Scientist: The target is a bacterial SDR family oxidoreductase: MCTYVHSGPSSEENGCDSGRDYRLTKGLATELAEYGVRVNAVAPGIIETPLTAPITGNPEWNRAYAERTALGRWAHADEMAGPIVFLASDASSYLTATVIHVDAGWTAIDGRYRPPVA

The starting minibinder is: NRERRIVELLLEVAESIVYFAKDVLEAYKDKMSSKEVREKRELIKEYSEEIMSLGRKMENTGDKEEFRKYIRRFVSAMRALIATIAEILRLAQ

Structure prediction before any mutation:
């Protein structure tokens, strides 16, 4: 079982990060099925880590990022453990070629984003 | 070459997981003893080196049965790395 974690959230403008991860996962899952290997991915949203601390330490940036999620908050790193372990375990035996978004609804931008108006 | 593309993609996946493992370790190192941190860092290093070595072997073999053997070992090392991540997160509680 191969599981990978993409650093950072998907970009609406590019779709390529989402699309690339999806194509990579599907391609590997297809190629490795003959070896009995399942391939899935976890796509995390915004996670509090030492590497993101400069962003969370700025109140304006911290709030701006959190507001792009449906849950209105940053994830703790341990919130990725369950999905990763699940995908690596036999509990997910019929899952392959899938991407699980663990992103508090980040990719589902609806009504929560308001462009600036004069 | 199909096998070369598979290896290229597998190594990209592995790099992603290795980076995540290092990030998780650094994020939670203050929740663990110095001994635990050193042990996890060494495990991440050992699995990373094994993964890279297996990637090279898969690139260099022309034998399909050896390729199949190396893929299985590669996946096993990746699972061990994932288990290390999960253990760090449990210790950080």
């Amino acid at each position: 079982m191969c599981t990978y974690v993409h650093s950072g959230p998907s970009s609406e403008e590019n779709g390529c990060d989402s699309g690339r991860d999806y194509r990579l996962t599907k391609g590997l899952a297809t190629e490795l099925a003959e070896y009995g290997v399942r391939v899935n991915a976890v796509a995390p949203g915004i996670i509090e880590t030492p590497l993101t601390a400069p962003i969370t330490g700025n109140p304006e940036w911290n709030r701006a990022y959190a507001e792009r999620t449906a849950l209105g908050r940053w994830a703790h790193a341990d919130e990725m453990a369950g999905p990763i372990v699940f995908l690596a375990s036999d509990a997910s035996s019929y899952l392959t070629a899938t991407v699980i978004h663990v992103d508090a609804g980040w990719t589902a931008i609806d009504g929560r984003y308001r462009p600036p108006v004069a | 070459n199909r096998e070369r593309r598979i290896v290229e993609l597998l190594l990209e996946v592995a790099e992603s997981i290795v980076y995540f493992a290092k990030d998780v370790l650094e994020a939670y190192k203050d929740k663990m003893s110095s001994k635990e941190v050193r042990e996890k860092r060494e495990l991440i290093k050992e699995y990373s080196e094994e993964i890279m070595s297996l990637g090279r072997k898969m690139e260099n073999t022309g034998d399909k049965e050896e390729f199949r053997k190396y893929i299985r070992r590669f996946v096993s090392a990746m699972r061990a790395l994932i288990a290390t991540i999960a253990e760090i997160l449990r210790l950080a509680q």

All structures here are modelled, so every binding effect is a prediction, not a measurement.

Does Y28->R in the binder impair binding?

Colleague: No, predicted binding is left intact. Tyrosine rests against target A77 and hydrogen-bonds to its backbone, while arginine forms a salt bridge with target D78, apparently an even trade. The starting design remains the template, our best so far.

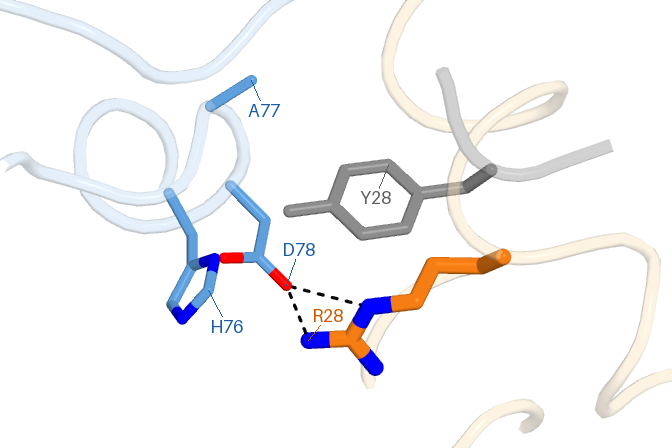
Y28->R near target H76, A77 and D78, with the old side chain gray, the new one orange and target residues blue. Throughout, dashed lines are the polar contacts of just the one model drawn; the text follows the consensus of the predictions, so the two can differ.

Scientist: Is L9->T + L10->Q + E26->M harmful or helpful?

Colleague: Harmful, the predictions say. Threonine keeps target L28 but loses L24, and glutamine puts a polar group against target L28 and L32. Binder position 26 makes no lasting contact either way. Poorer cover for those leucines is a plausible cause.

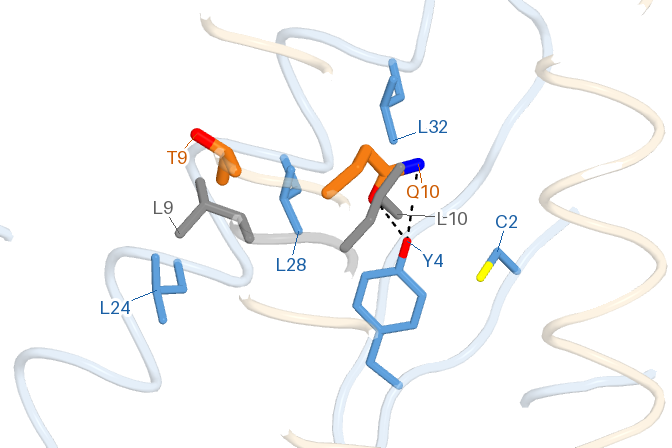
L9->T + L10->Q beside target C2, Y4, L24, L28 and L32.

Scientist: How would you sort R2->N + R68->M: stronger binder, weaker binder or no change?

Colleague: Weaker binder, as modelled. Asparagine gives up the salt bridges to target E31 and E34. Methionine still lies against target Y35 but loses the hydrogen bond to target E34's backbone. This mutant cannot separate the two losses.

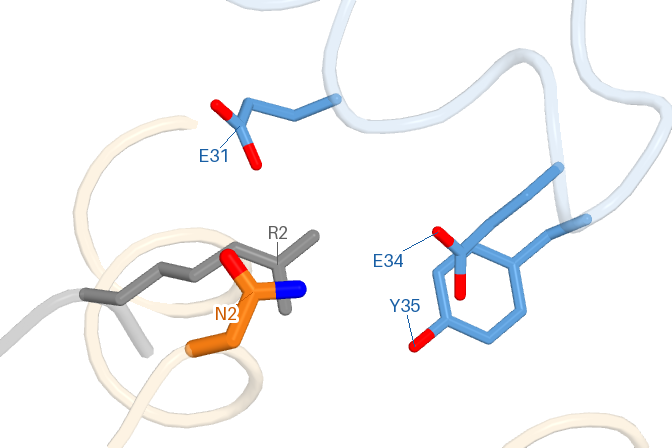
R2->N beside target E31, E34 and Y35.

Scientist: By your best estimate, does R2->K + R68->W strengthen, weaken or preserve binding?

Colleague: Weakens it greatly, by this prediction. Both arginines engage target E34 in the template, but the mutant cannot be placed reliably on the target, so no new contacts explain the drop.

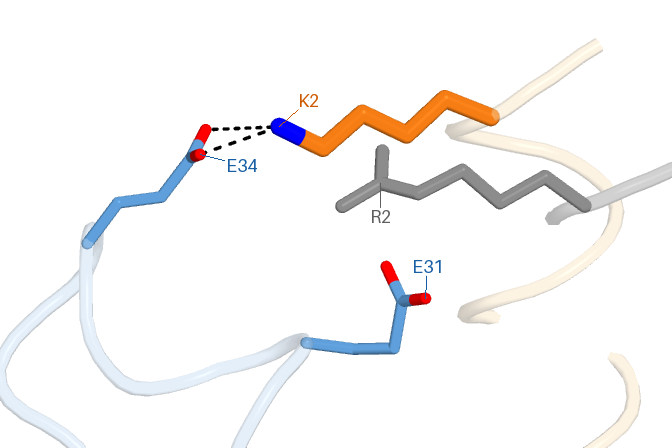
R2->K beside target E31 and E34.

Scientist: What would you anticipate from V18->I + Y28->L?

Colleague: Essentially no change in predicted binding, so the template stays. Leucine keeps tyrosine's contact with target A77 without the backbone hydrogen bond, suggesting that bond matters little here. Binder position 18 has no persistent contact before or after.

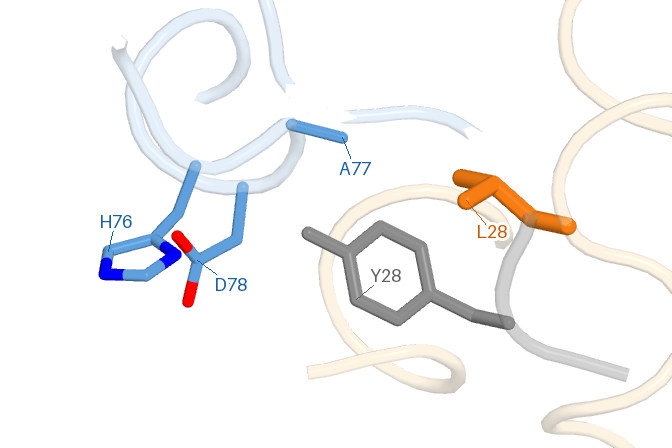
Y28->L beside target H76, A77 and D78.

Scientist: Does R68->G reduce binding?

Colleague: No, predicted binding holds, and the template is unchanged. Glycine loses the backbone bond to target E34 and only grazes target Y35. Binder R68 therefore looks dispensable, although that doesn't mean every replacement fits.

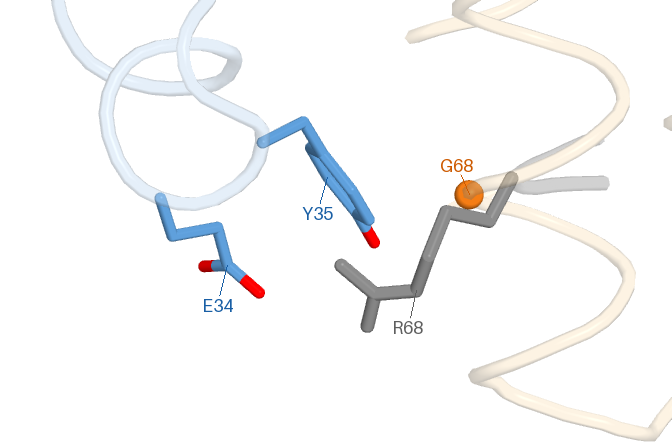
R68->G beside target E34 and Y35.

Scientist: Does I17->N impair binding?

Colleague: No, it improves predicted binding, and this mutant becomes the template. Isoleucine leans on target Y4, whereas asparagine just brushes target V5 and H6. Elsewhere, binder L89 gains target M80. An amide may suit the backbone groups of the nearby target strand, but such light contacts don't establish the reason.

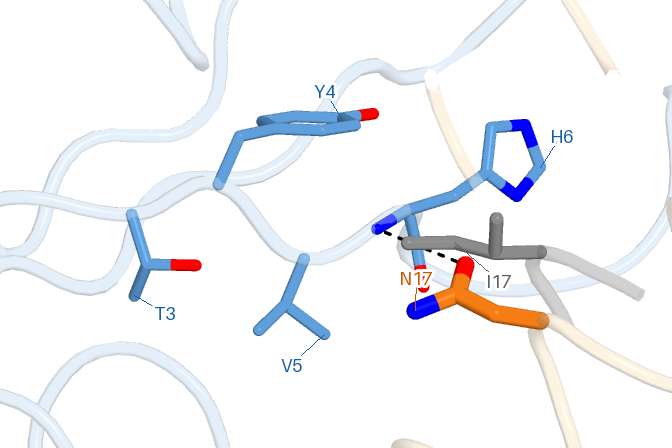
I17->N beside target T3, Y4, V5 and H6.

Scientist: Is L9->R + I82->M harmful or helpful to the complex?

Colleague: Helpful, as modelled, and both swaps join the template. Leucine now touches only target L28, while arginine reaches L24 too, presumably using its long hydrocarbon stem. Flexible methionine keeps target I84 and trades Y4 for V5. Binder K64 also gains a salt bridge to target E34. Neither swap can be credited alone.

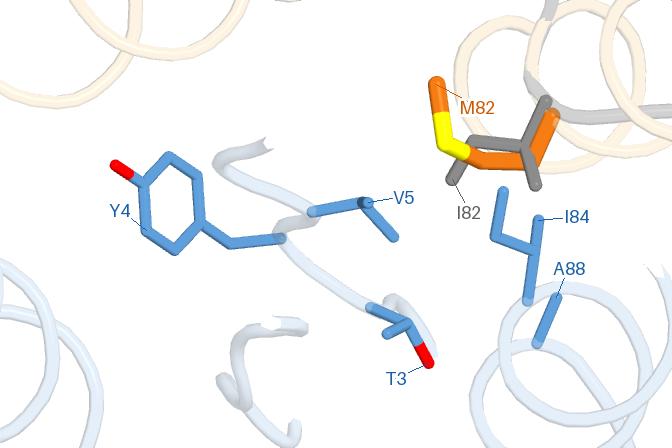
I82->M beside target T3, Y4, V5, I84 and A88.

Scientist: Which bin takes L89->W + R90->L: stronger, weaker or no change?

Colleague: Weaker, by prediction. Tryptophan retains target A77, M80 and A81 and adds D78 and I84, but leucine loses arginine's contact with target A81. Farther away, binder I6 and I71 lose target L32 and V37, respectively. The large ring may shift the binder, so extra local contacts need not help.

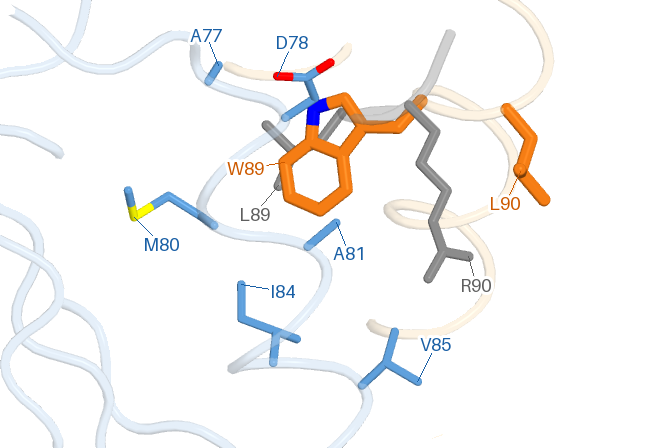
L89->W + R90->L beside target A77, D78, M80, A81 and I84.

Scientist: Would you estimate that R2->K + E3->D strengthens, weakens or preserves binding?

Colleague: Preserves it, by the computed estimate, and neither swap is kept. Lysine maintains the salt bridge to target E34, and either acid only skims target Y35. That tolerance casts suspicion on tryptophan in the earlier R2->K + R68->W mutant, though the template has since changed.

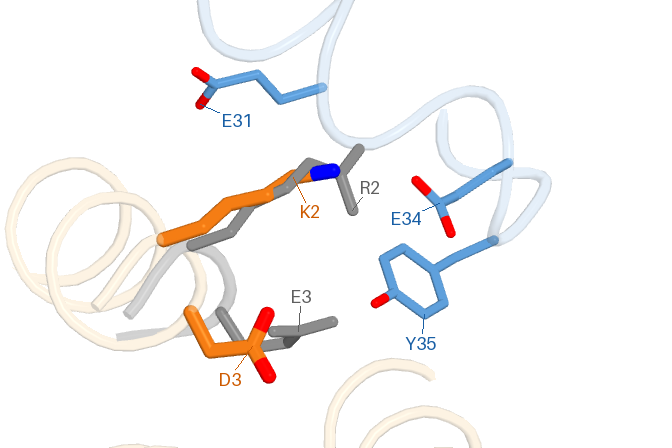
R2->K + E3->D beside target E31, E34 and Y35.

Scientist: What outcome would you expect from N17->T + R79->M + L89->R?

Colleague: A large predicted decline. Threonine loses asparagine's light touch on target Y4 and V5. Methionine meets target C2, T3 and A88, but gives up M1 and the hydrogen bond to A88's backbone. Arginine keeps target A77 while losing M80 and A81, a nonpolar patch probably ill suited to its charge. Any of these could contribute.

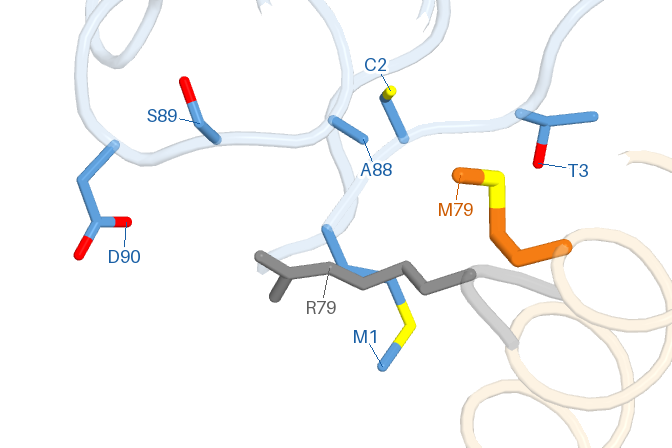
R79->M beside target M1, C2, T3 and A88.

Scientist: Does Y28->L + L89->Q reduce binding?

Colleague: Yes, it reduces predicted binding. In this template, tyrosine bonds to target E48's backbone and rests on target P50 and A77; leucine meets only target D78. Glutamine bonds to target D78's backbone and keeps A81, but loses A77 and M80. Y28->L is tolerated earlier, but tyrosine's contacts differ now, so either swap could be responsible.

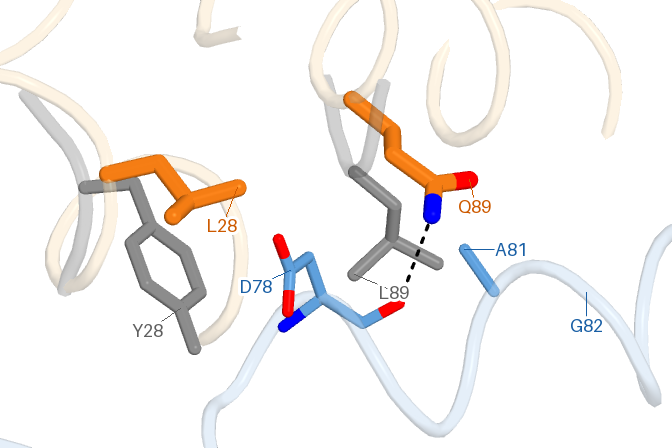
Y28->L + L89->Q near target D78, A81 and G82, with the old binder laid onto the new pose.

Scientist: Does Q93->N impair binding?

Colleague: No, modelled binding is left intact, and the template stays. Both amides touch and hydrogen-bond to target D78, so the binder's end seems to accommodate the shorter one.

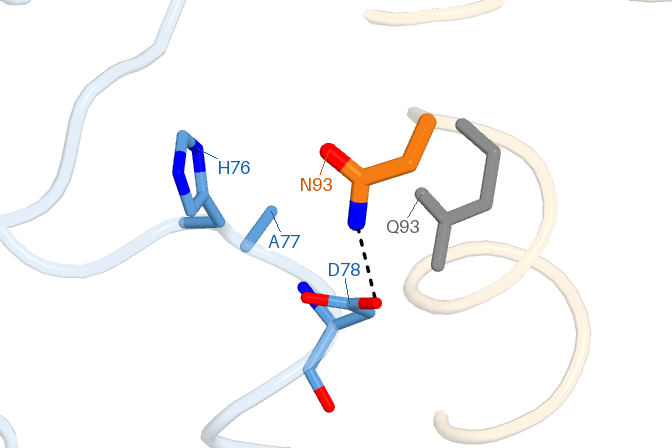
Q93->N beside target H76, A77 and D78.

Scientist: Is D63->S + I85->V + L89->M harmful or helpful?

Colleague: Neither; it is predicted to be roughly neutral and isn't carried forward. Methionine covers target A77, M80 and A81 as leucine does, and adds I84, consistent with this patch accepting a medium-sized hydrophobic side chain. With either residue, binder position 85 hardly reaches target I84, and loop position 63 has no stable contact.

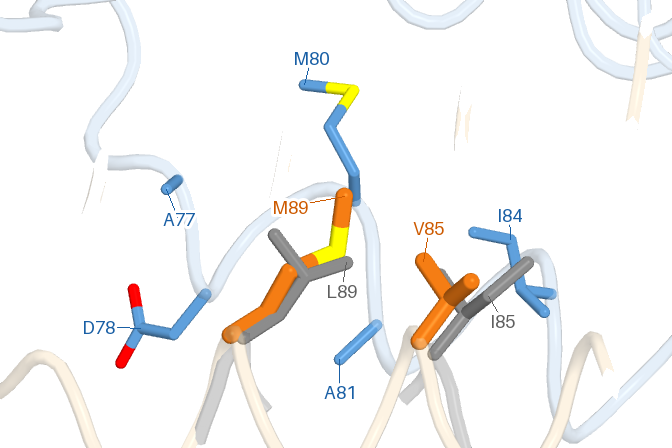
I85->V + L89->M beside target A77, D78, M80, A81 and I84.

Scientist: Sort L10->N + V13->T: stronger binder, weaker binder or no change?

Colleague: Weaker binder, the predictions say. Asparagine scarcely reaches target L28 and L32, which leucine covers. Threonine keeps target Y4 and L24 and adds L28, but brings a hydroxyl to an oily surface. Both mutants with a polar residue at binder position 10 fare worse, suggesting a hydrophobic preference, though neither isolates it.

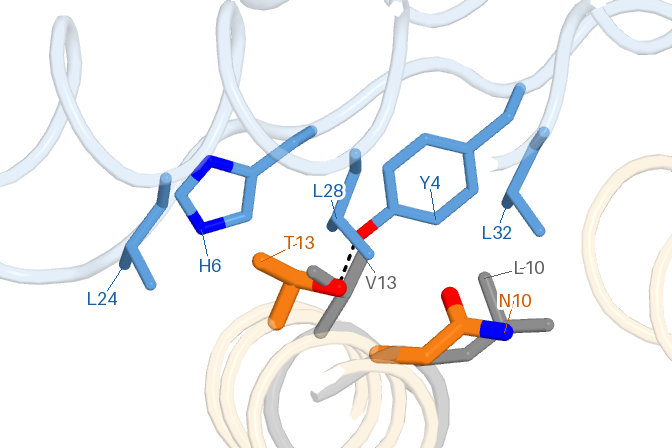
L10->N + V13->T beside target Y4, H6, L24, L28 and L32.

Scientist: What's your estimate for K31->R + V75->A + A83->L: strengthens, weakens or preserves?

Colleague: Strengthens, by this prediction, and all three enter the template. Leucine reaches target V85 and A88, where binder A83 has no lasting contact. Binder A75 retains valine's contacts with target M1 and V37, and loop position 31 stays unengaged. Binder R72 also gains a bond to target Y35's backbone, and binder F74 meets target C2. Added hydrophobic cover and closer seating are plausible reasons, but the credit cannot be divided.

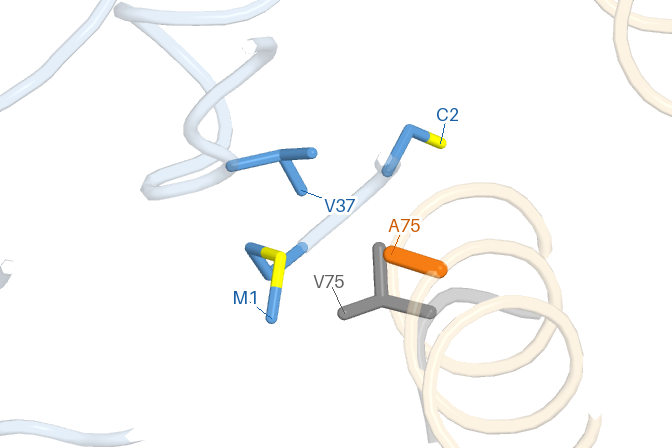
V75->A beside target M1, C2 and V37.

Scientist: What would you anticipate from R79->F + M82->F?

Colleague: A steep decline in predicted binding. Binder F79 touches target A88 but loses the bond to its backbone and the contact with target M1. Binder F82 keeps target I84 while trading T3 and V5 for Y4 and H6. Binder L83 also loses target V85. Two rigid rings may fit less well than the flexible chains they replace.

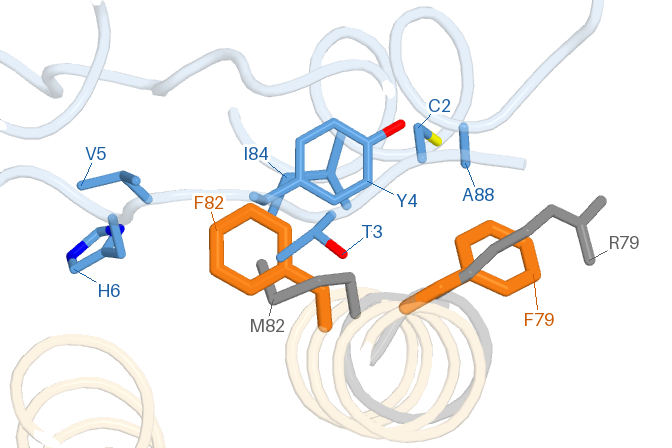
R79->F + M82->F beside target T3, Y4, V5, H6, I84 and A88.

Scientist: Which design is best overall?

Colleague: The one carrying L9->R + I17->N + K31->R + V75->A + I82->M + A83->L, predicted to bind far better than the start: NRERRIVERLLEVAESNVYFAKDVLEAYKDRMSSKEVREKRELIKEYSEEIMSLGRKMENTGDKEEFRKYIRRFASAMRALMLTIAEILRLAQ

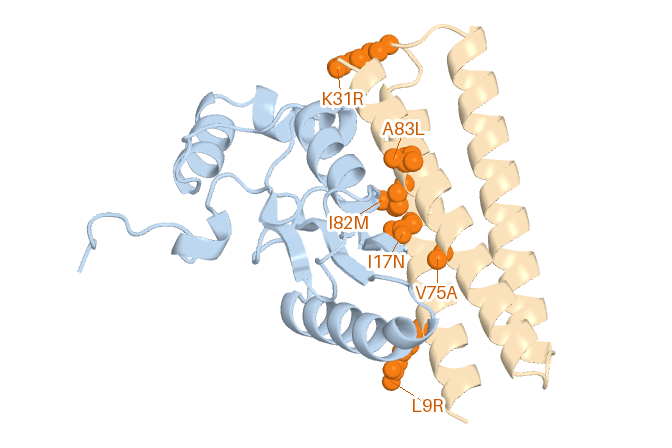
The whole final complex, with the target pale blue, the binder pale orange and side chains that differ from the start as orange spheres.

Scientist: So what does this target want from a binder?

Colleague: The predictions favor hydrophobic cover from two binder helices. On the first, binder L10, V13 and R9 cover the patch of target L24, L28 and L32. On the third, a small residue at 75 suffices for target M1 and V37, while medium-sized nonpolar chains at 82, 83 and 89 meet the target helix from A77 to A88.

They also favor well-placed polar groups: a positive charge at binder position 2 for target E34, and asparagine at 17, which in the final model bonds to the backbone of target T3 and V5. Binder Y28 and R79 bond to the backbone of target E48 and A88, respectively.

They disfavor polar residues at binder positions 10 and 89, replacing R79, and large rings at 68, 82 or 89. Those warnings all come from combined swaps, so each remains an inference.